# Edits to a nanobody against a bacterial DUF4288 protein

The target was a bacterial protein containing a DUF4288 domain, and the sequence used may represent only one domain of it.

Target sequence: MSWYAVKSLYHFGIKESGKNIYEERIVCFKAKSFDSAHAKALKEAEKYAKDCNFELHPEQSAYKQDGKKLRNGYEVWSVLYESDLDLEAFYNEHYLKYDYNPDS

The binder was a nanobody (VHH). Each chain is numbered sequentially, without an antibody numbering scheme.

Starting nanobody: QVQLQESGGGLVQAGGSLRLSCAKSGRTDSIQTTGWFRQAPGKEREFVAAILWSDGITNYADSVKGRFTILRDKGMNTAYLQMNSLEPEDTAVYYCAASEHPKFLRSGFVFWGQGTQVTVSS

Co-folded model of the target and the binder:
């Protein structure tokens, strides 16, 4: 068995302005395969969403980890993106466009 | 060490409105989330609405969306539940609850008020 990190997306709530707030949440599971990790993750995600009154998006992303125990330098998550943008433009388009600002 | 005091419950006709208040006192600095739950006779306690204290992000049960609004006044350490278009099915004891976590997870609500009765007559 290996550790897998699985990412799910939830509708978290609504700001006073009416804007929707979303949560990307990564949870780790010991599993025999990607299919087993996805199944465990879906069950946990559904319980979490029900307990929080969240809507869960059905799509999941999974990452198979190499490590067995957390320590400094442990790689928890890695994902690749393909884009025509240079690094700064990619960062702005992918990460800053939807930045959550608690003060607004 | 956190005390929650509800007020504003009462009897109202269907279609009417009420505003509930929840005043927080004691060591309130650790409180990150405030919410409202309700329990009708013979039913389990159910989530109604909650608000993150610093951020003002809200979450509503489907049964109350568009009719109820949760509000907070940080200066007064007070949360409100504005209840509009009340229906007989909204009849319940309403509880204020608070959490030290900045999430809506129900198990995180560990501070509770005594409850206030809301009765909606047809």
């Amino acid at each position: 068995m290996s550790w897998y990190a699985v990412k799910s997306l939830y509708h978290f709530g609504i700001k006073e302005s009416g804007k929707n707030i979303y949560e990307e949440r990564i949870v780790c599971f010991k599993a025999k395969s990607f299919d087993s990790a996805h199944a465990k993750a879906l069950k946990e995600a559904e319980k979490y969403a029900k307990d929080c009154n969240f809507e869960l998006h059905p799509e999941q992303s999974a990452y198979k980890q190499d490590g067995k125990k957390l320590r400094n330098g442990y790689e928890v998550w890695s994902v690749l993106y393909e884009s025509d943008l240079d690094l700064e433009a990619f960062y702005n388009e992918h990460y800053l466009k939807y930045d959550y600002n608690p003060d607004s | 060490q956190v005390q929650l005091q509800e007020s504003g419950g009462g009897l109202v006709q269907a279609g009417g409105s009420l505003r509930l208040s929840c005043a927080k006192s004691g060591r309130t600095d650790s409180i990150q989330t405030t919410g409202w739950f309700r329990q009708a006779p013979g039913k389990e306690r159910e989530f109604v609405a909650a608000i993150l204290w610093s951020d003002g992000i809200t979450n509503y049960a489907d049964s109350v969306k568009g009719r109820f609004t949760i509000l907070r006044d940080k200066g007064m350490n007070t949360a409100y539940l504005q209840m509009n278009s009340l229906e007989p099915e909204d009849t319940a004891v309403y509880y204020c609850a608070a959490s030290e976590h900045p999430k809506f997870l129900r198990s995180g609500f560990v501070f509770w008020g005594q409850g206030t009765q809301v009765t909606v007559s047809s």

The site on the target spanned strands (Phe12 to Lys15, Ile21, Glu23, Arg25), a helical stretch (Tyr48, Lys50 to Cys52) and loops (Glu16, Asn53, Phe54, Tyr100, Pro102 to Ser104). The nanobody approached it mainly through its CDR2 and CDR3 loops. All structures and binding outcomes here were computed, not measured. Each trial edited the current lead, initially the starting nanobody, and was compared with it. Residues belong to the binder unless assigned to the target.

## The target's strands and helix

Trial 1 combined Ser54Ile and Ile57Asn in CDR2. Ser54 had no steady contact, while Ile57 lay against target Phe12, Gly13, Ile21 and Tyr100. The variant scored below the current lead, and the model could not place it reliably. A polar amide probably suited that largely hydrophobic patch poorly, although the edits were not separated.

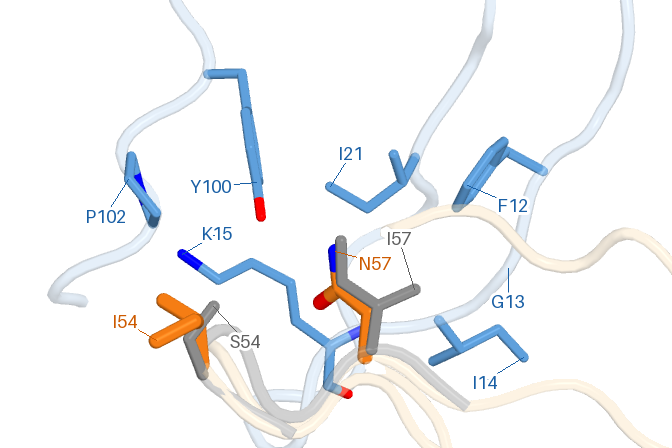
Ile57Asn and Ser54Ile, overlaid on the earlier pose near target Phe12, Ile21 and Tyr100, with old side chains gray, new ones orange and target residues blue. Dashes in these pictures mark polar contacts in a single prediction; the text goes by what most predictions agree on, which may be fewer bonds.

Trial 2 made Pro102Asp and Arg106Lys in CDR3. Binder Pro102 grazed target Phe12, and Arg106 rested on target Asp51, sharing a backbone hydrogen bond with it. Predicted affinity rose, and both edits were kept. The new residues repeated the old contacts, but neighboring Lys103 gained contact with target Phe12 and a hydrogen bond to target Tyr48. Either edit may have helped to reseat the loop.

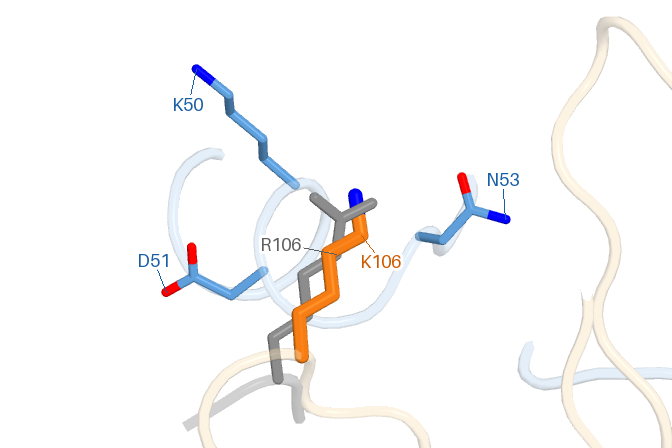
Arg106Lys beside target Lys50, Asp51 and Asn53.

Trial 3 brought together Gly56Asp, Ile57Val and Leu105Ala. Gly56 brushed target Ile14 and Glu16, Ile57 filled its hydrophobic patch, and Leu105 in CDR3 met target Asp51 and Cys52. By the model, the variant was far less likely to bind, and no dependable arrangement emerged. Shrinking both nonpolar side chains, or placing an acid near target Glu16, could have been responsible.

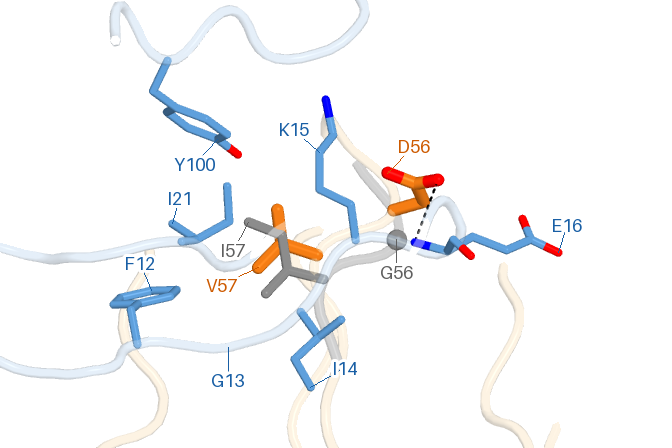
Ile57Val and Gly56Asp near target Phe12, Ile14, Glu16 and Ile21.

Trial 4 tested Leu105Phe alone, replacing the leucine against target Asp51 and Cys52. The edit was expected to help and entered the current lead. Phe105 preserved those contacts and also reached target Tyr48, and this wider coverage of the helix was the likely benefit.

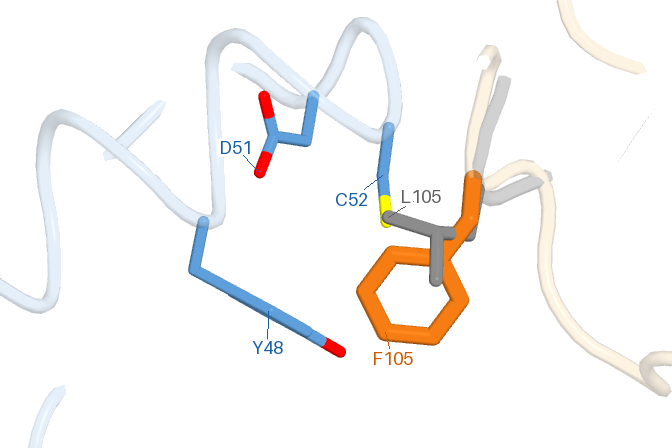
Leu105Phe beside target Tyr48, Asp51 and Cys52.

Trial 5 comprised Asp55Gly, Gly56Arg and Phe105Tyr. Asp55 hydrogen-bonded to target Tyr100 and touched target Pro102, Gly56 skimmed target Ile14 and Glu16, and Phe105 covered the helix. The variant scored above the current lead and replaced it. Gly55 formed a backbone hydrogen bond with target Pro102, Arg56 made a salt bridge with target Glu16, and Tyr105 retained target Tyr48 and Cys52 but not Asp51. Asn59 also gained a hydrogen bond to the backbone of target Cys52. The charge pairing was a plausible contributor, but this trial could not divide the credit.

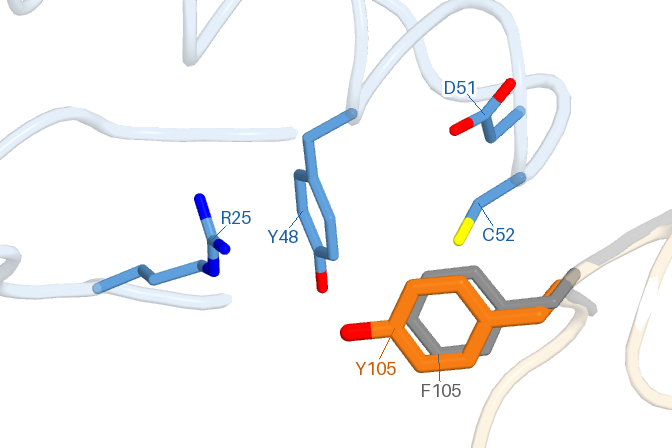
Phe105Tyr near target Arg25, Tyr48, Asp51 and Cys52.

## Around target Phe12

Trial 6 introduced Leu52Pro, Arg56Leu and Asn59Phe in CDR2. Leu52 leaned on target Phe12, Arg56 paired with target Glu16, and Asn59 hydrogen-bonded to target Asn53 and the backbone of target Phe12, Cys52 and Asn53. Predicted affinity fell sharply, leaving the docking uncertain. The new side chains could supply neither the salt bridge nor the hydrogen bonds, and proline may also have distorted the loop.

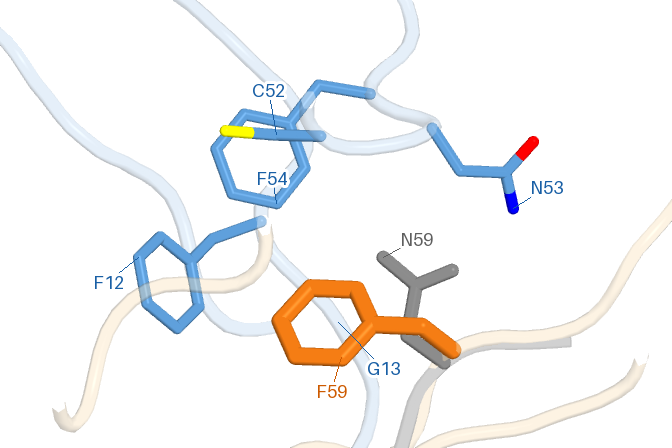
Asn59Phe, overlaid on the earlier pose near target Phe12, Cys52 and Asn53.

In trial 7, Leu52Trp enlarged the side chain resting on target Phe12. It scored far below the current lead, with no trustworthy placement. The indole was probably too bulky for the space.

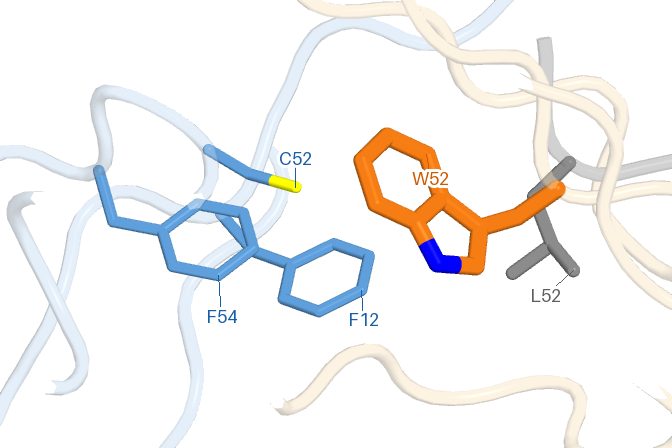
Leu52Trp near target Phe12, Cys52 and Phe54.

Trial 8 replaced the same Phe12-facing leucine with its isomer, Leu52Ile. The model rated this variant less likely to bind. Ile52 still touched target Phe12, but a salt bridge that framework Arg72 made with target Glu16 in the current lead disappeared. Branching closer to the backbone may have shifted CDR2, suggesting that shape mattered here as well as size.

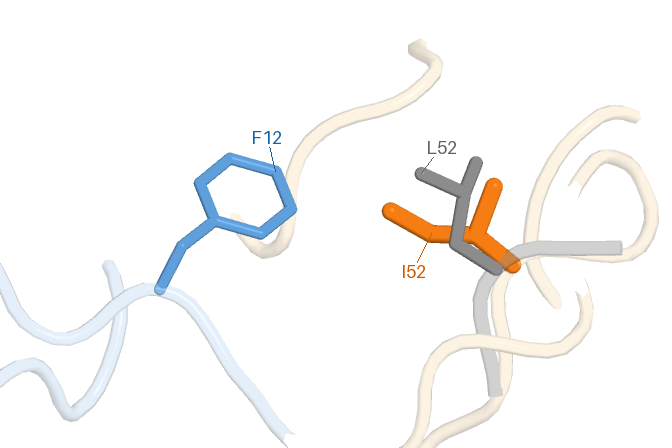
Leu52Ile beside target Phe12.

Trial 9 made Phe104Gly in CDR3, where the ring sat against target Phe12, Cys52 and Phe54. This edit was expected to hurt greatly, and the complex could no longer be modelled with confidence. Glycine presumably left that hydrophobic surface uncovered and loosened the loop.

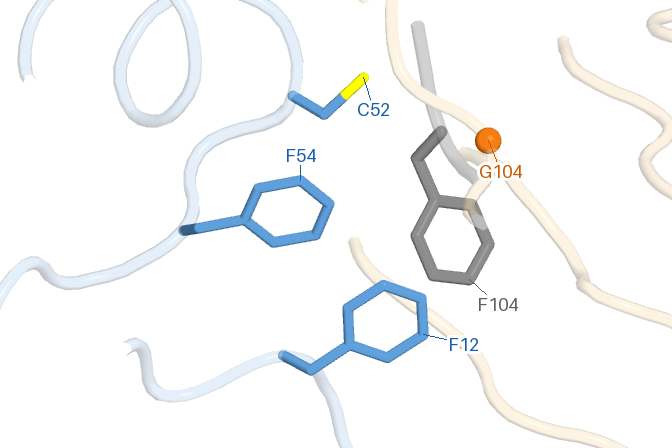
Phe104Gly near target Phe12, Cys52 and Phe54.

## The strand edge and flanking loops

Trial 10 joined Ser54Ile, Arg56Gly and Lys106Arg. Ser54 lightly touched target Tyr100 and Pro102, and Arg56 paired with target Glu16. Lys106 lay on target Asp51 and hydrogen-bonded to the backbone of target Lys50 and Asp51. Predicted affinity fell. Ile54 remained marginal, Gly56 exchanged the salt bridge for a backbone hydrogen bond, and Arg106 kept only the backbone bond to target Asp51. Ile51 gained contact with target Glu16, while Asn59 lost its bond to target Cys52. The losses at positions 56 and 106 were both plausible causes.

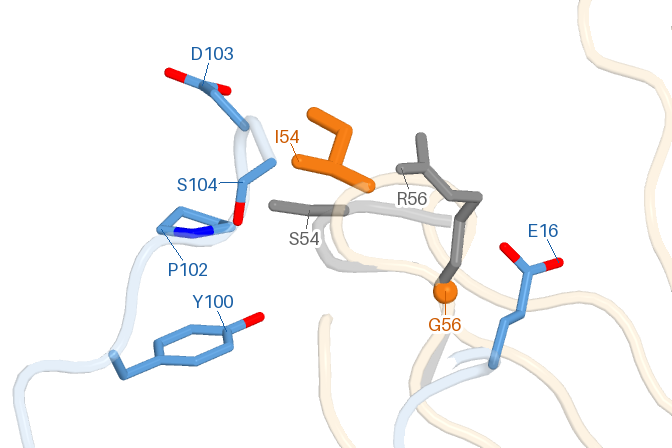
Arg56Gly and Ser54Ile near target Glu16, Tyr100 and Pro102.

Trial 11 consisted of Gly55Glu, Phe104Arg and Tyr105Met. Gly55 bonded to the backbone of target Pro102, Phe104 occupied the surface around target Phe12, and Tyr105 met target Tyr48 and Cys52. The combination was far less likely to bind, by the model, which found no convincing pose. A charge in the hydrophobic seat of Phe104 was a likely cause, though not an isolated one.

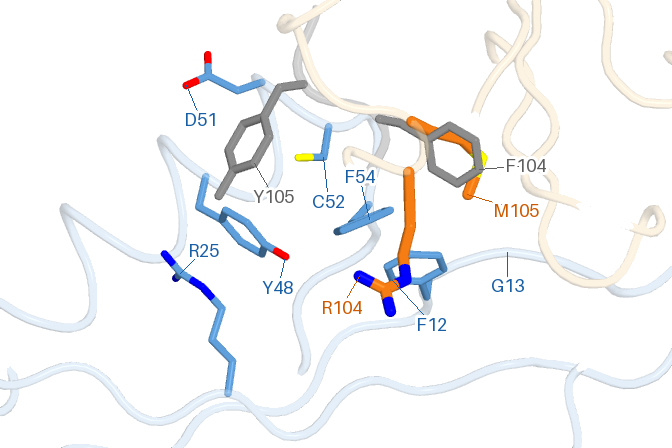
Phe104Arg and Tyr105Met, overlaid on the earlier pose near target Phe12, Tyr48, Cys52 and Phe54.

Trial 12 applied Thr58Gln, Asn59Ser and Phe104Tyr. Thr58 hydrogen-bonded to the backbone of target Ile14 through both its main chain and side chain. Asn59 linked target Phe12, Cys52 and Asn53, and Phe104 touched target Phe12, Cys52 and Phe54. The variant scored far below the current lead and could not be positioned reliably. The altered polar side chains may have missed their partners, or the added hydroxyl may have fitted poorly.

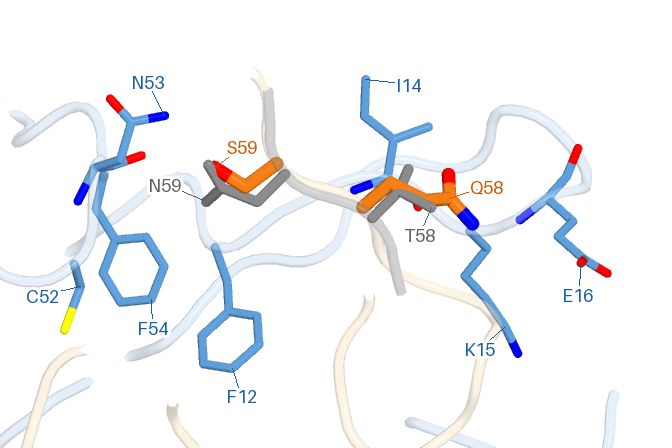
Asn59Ser and Thr58Gln, overlaid on the earlier pose near target Phe12, Ile14 and Asn53.

Trial 13 grouped Arg56Leu, Ile57Leu and Asn59Ser. These positions held, respectively, the salt bridge to target Glu16, the hydrophobic patch (now including target Ile14) and the hydrogen bonds around target Asn53. Predicted affinity dropped steeply, and the binding geometry was unresolved. Charge, shape and polar reach changed together, so any of them could have contributed.

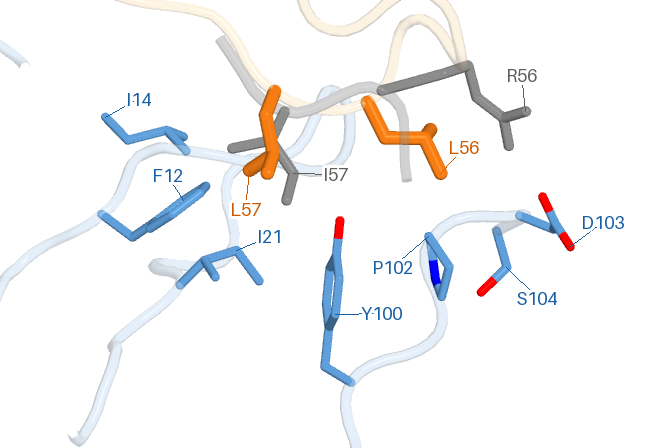
Ile57Leu and Arg56Leu near target Phe12, Ile14, Ile21 and Tyr100.

Trial 14 paired Gly55Pro with Asp102Gly. Gly55 shared a backbone hydrogen bond with target Pro102, and binder Asp102 only grazed target Phe12. The pair was expected to hurt substantially. Pro55 rested against target Tyr100 and Pro102 without that bond, while Gly102 remained peripheral. Proline lacks a backbone NH and restricts the loop, which may explain the loss, although added flexibility in CDR3 could also have mattered.

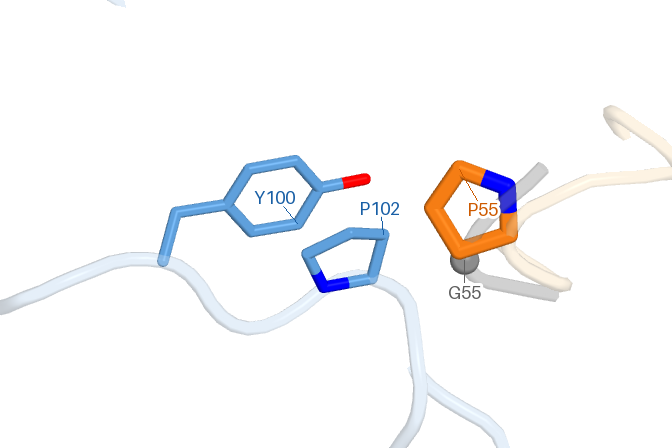
Gly55Pro beside target Tyr100 and Pro102.

Trial 15 tested Arg56Gly alone, removing the side chain paired with target Glu16. It scored below the current lead. Gly56 made only faint contact with target Ile14, Lys15 and Glu16, and the bonds from Gly55 to target Pro102 and from Asn59 to target Cys52 were lost. Arginine therefore appeared both to complement the acid and to steady CDR2.

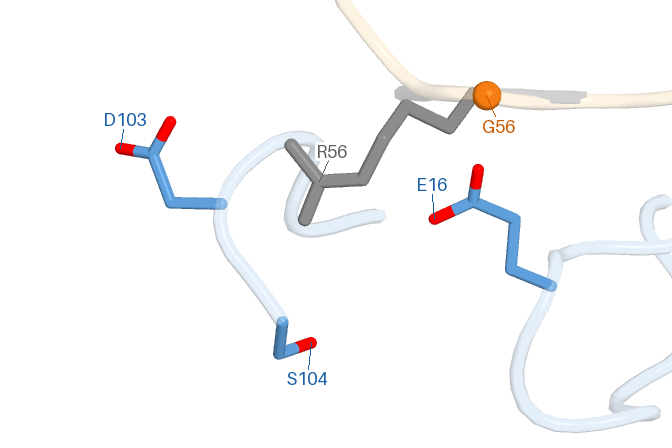
Arg56Gly near target Glu16, Asp103 and Ser104.

Trial 16 made Thr58Leu at the residue bonded to the backbone of target Ile14. The model judged the variant much less likely to bind and gave it no reliable orientation. Leucine lacks the hydroxyl, and its extra bulk may have disrupted the backbone pairing along the strand.

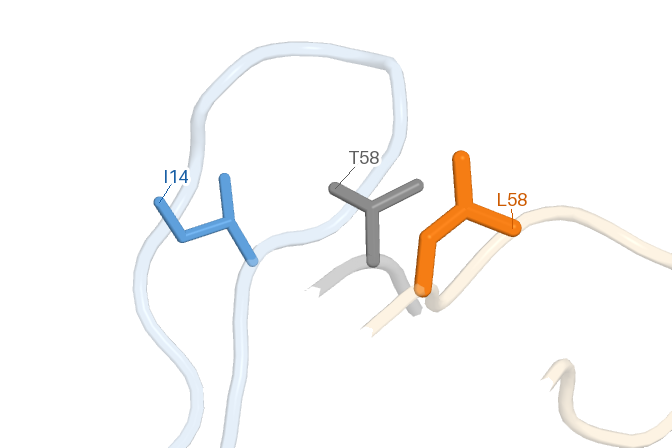
Thr58Leu beside target Ile14.

## CDR3 beside target Tyr48

In trial 17, Tyr105Ser removed the ring lying on target Tyr48 and Cys52. Predicted affinity was essentially unchanged, and the current lead stayed. Ser105 still touched target Tyr48. New contacts joined Phe47 to target Cys52, Ser54 to target Tyr100 and Asp62 to target Asn53. Meanwhile, Leu52 lost target Phe12, and the side chains of Thr58 and Asn59 lost their bonds to target Ile14 and Phe12, respectively. These shifts may have offset one another, making a ring at position 105 optional.

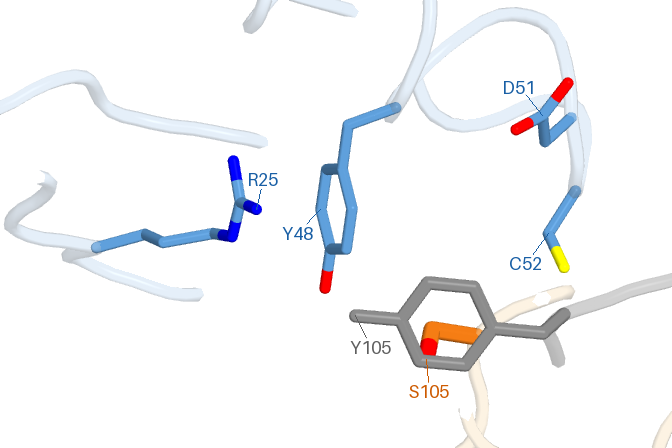
Tyr105Ser near target Arg25, Tyr48, Asp51 and Cys52.

Trial 18 made Lys103Gln. The lysine formed a salt bridge with target Glu23, hydrogen-bonded to target Tyr48 and touched target Phe12, while sitting near the like charge of target Arg25. The variant scored far below the current lead, with no credible pose. Pairing with Glu23 apparently outweighed any repulsion from Arg25, and the shorter, neutral glutamine could not substitute.

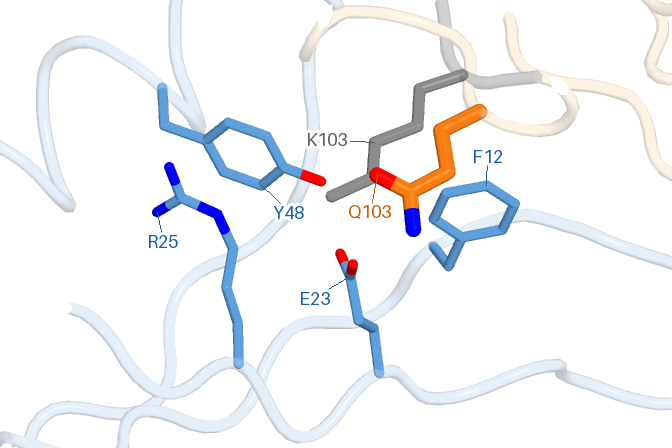
Lys103Gln near target Phe12, Glu23, Arg25 and Tyr48.

## The interface as a whole

The best design was that of trial 5, differing from the start by Asp55Gly, Gly56Arg, Pro102Asp, Leu105Tyr and Arg106Lys. It scored far above the starting nanobody, and its predicted interface was moderately confident.

Final nanobody: QVQLQESGGGLVQAGGSLRLSCAKSGRTDSIQTTGWFRQAPGKEREFVAAILWSGRITNYADSVKGRFTILRDKGMNTAYLQMNSLEPEDTAVYYCAASEHDKFYKSGFVFWGQGTQVTVSS

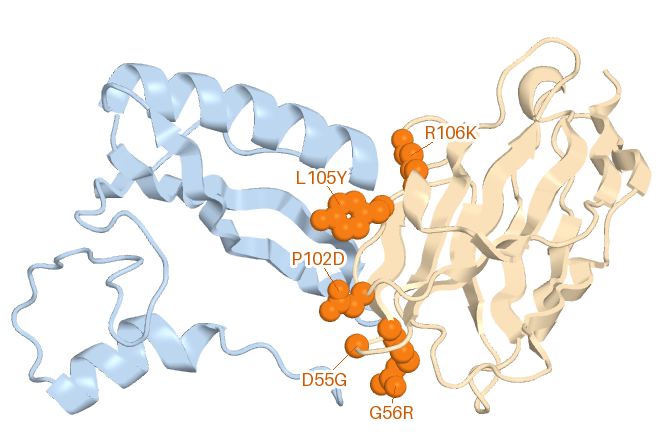
The final complex, with the target pale blue, the binder pale orange and side chains that differ from the start as orange spheres.

The predictions favored a hydrophobic center around target Phe12, supplied by Phe104 and Leu52, with positive side chains on either side: Lys103 for target Glu23 and Arg56 for target Glu16. Small, polar Thr58 suited the strand edge at target Ile14. Single edits supported each of these choices. Ile57 on the hydrophobic patch, Asn59 among the backbone groups near target Asn53, and Gly55, Asp102 and Lys106 were also favored, but only on evidence from combined edits. Position 105 was more tolerant, as phenylalanine, tyrosine and serine all reached target Tyr48.

The predictions argued against removing either salt-bridging side chain, stripping the ring from position 104, placing tryptophan or isoleucine at 52, or putting leucine at 58. Less directly, they also disfavored proline at 55 and replacing Ile57 or Asn59.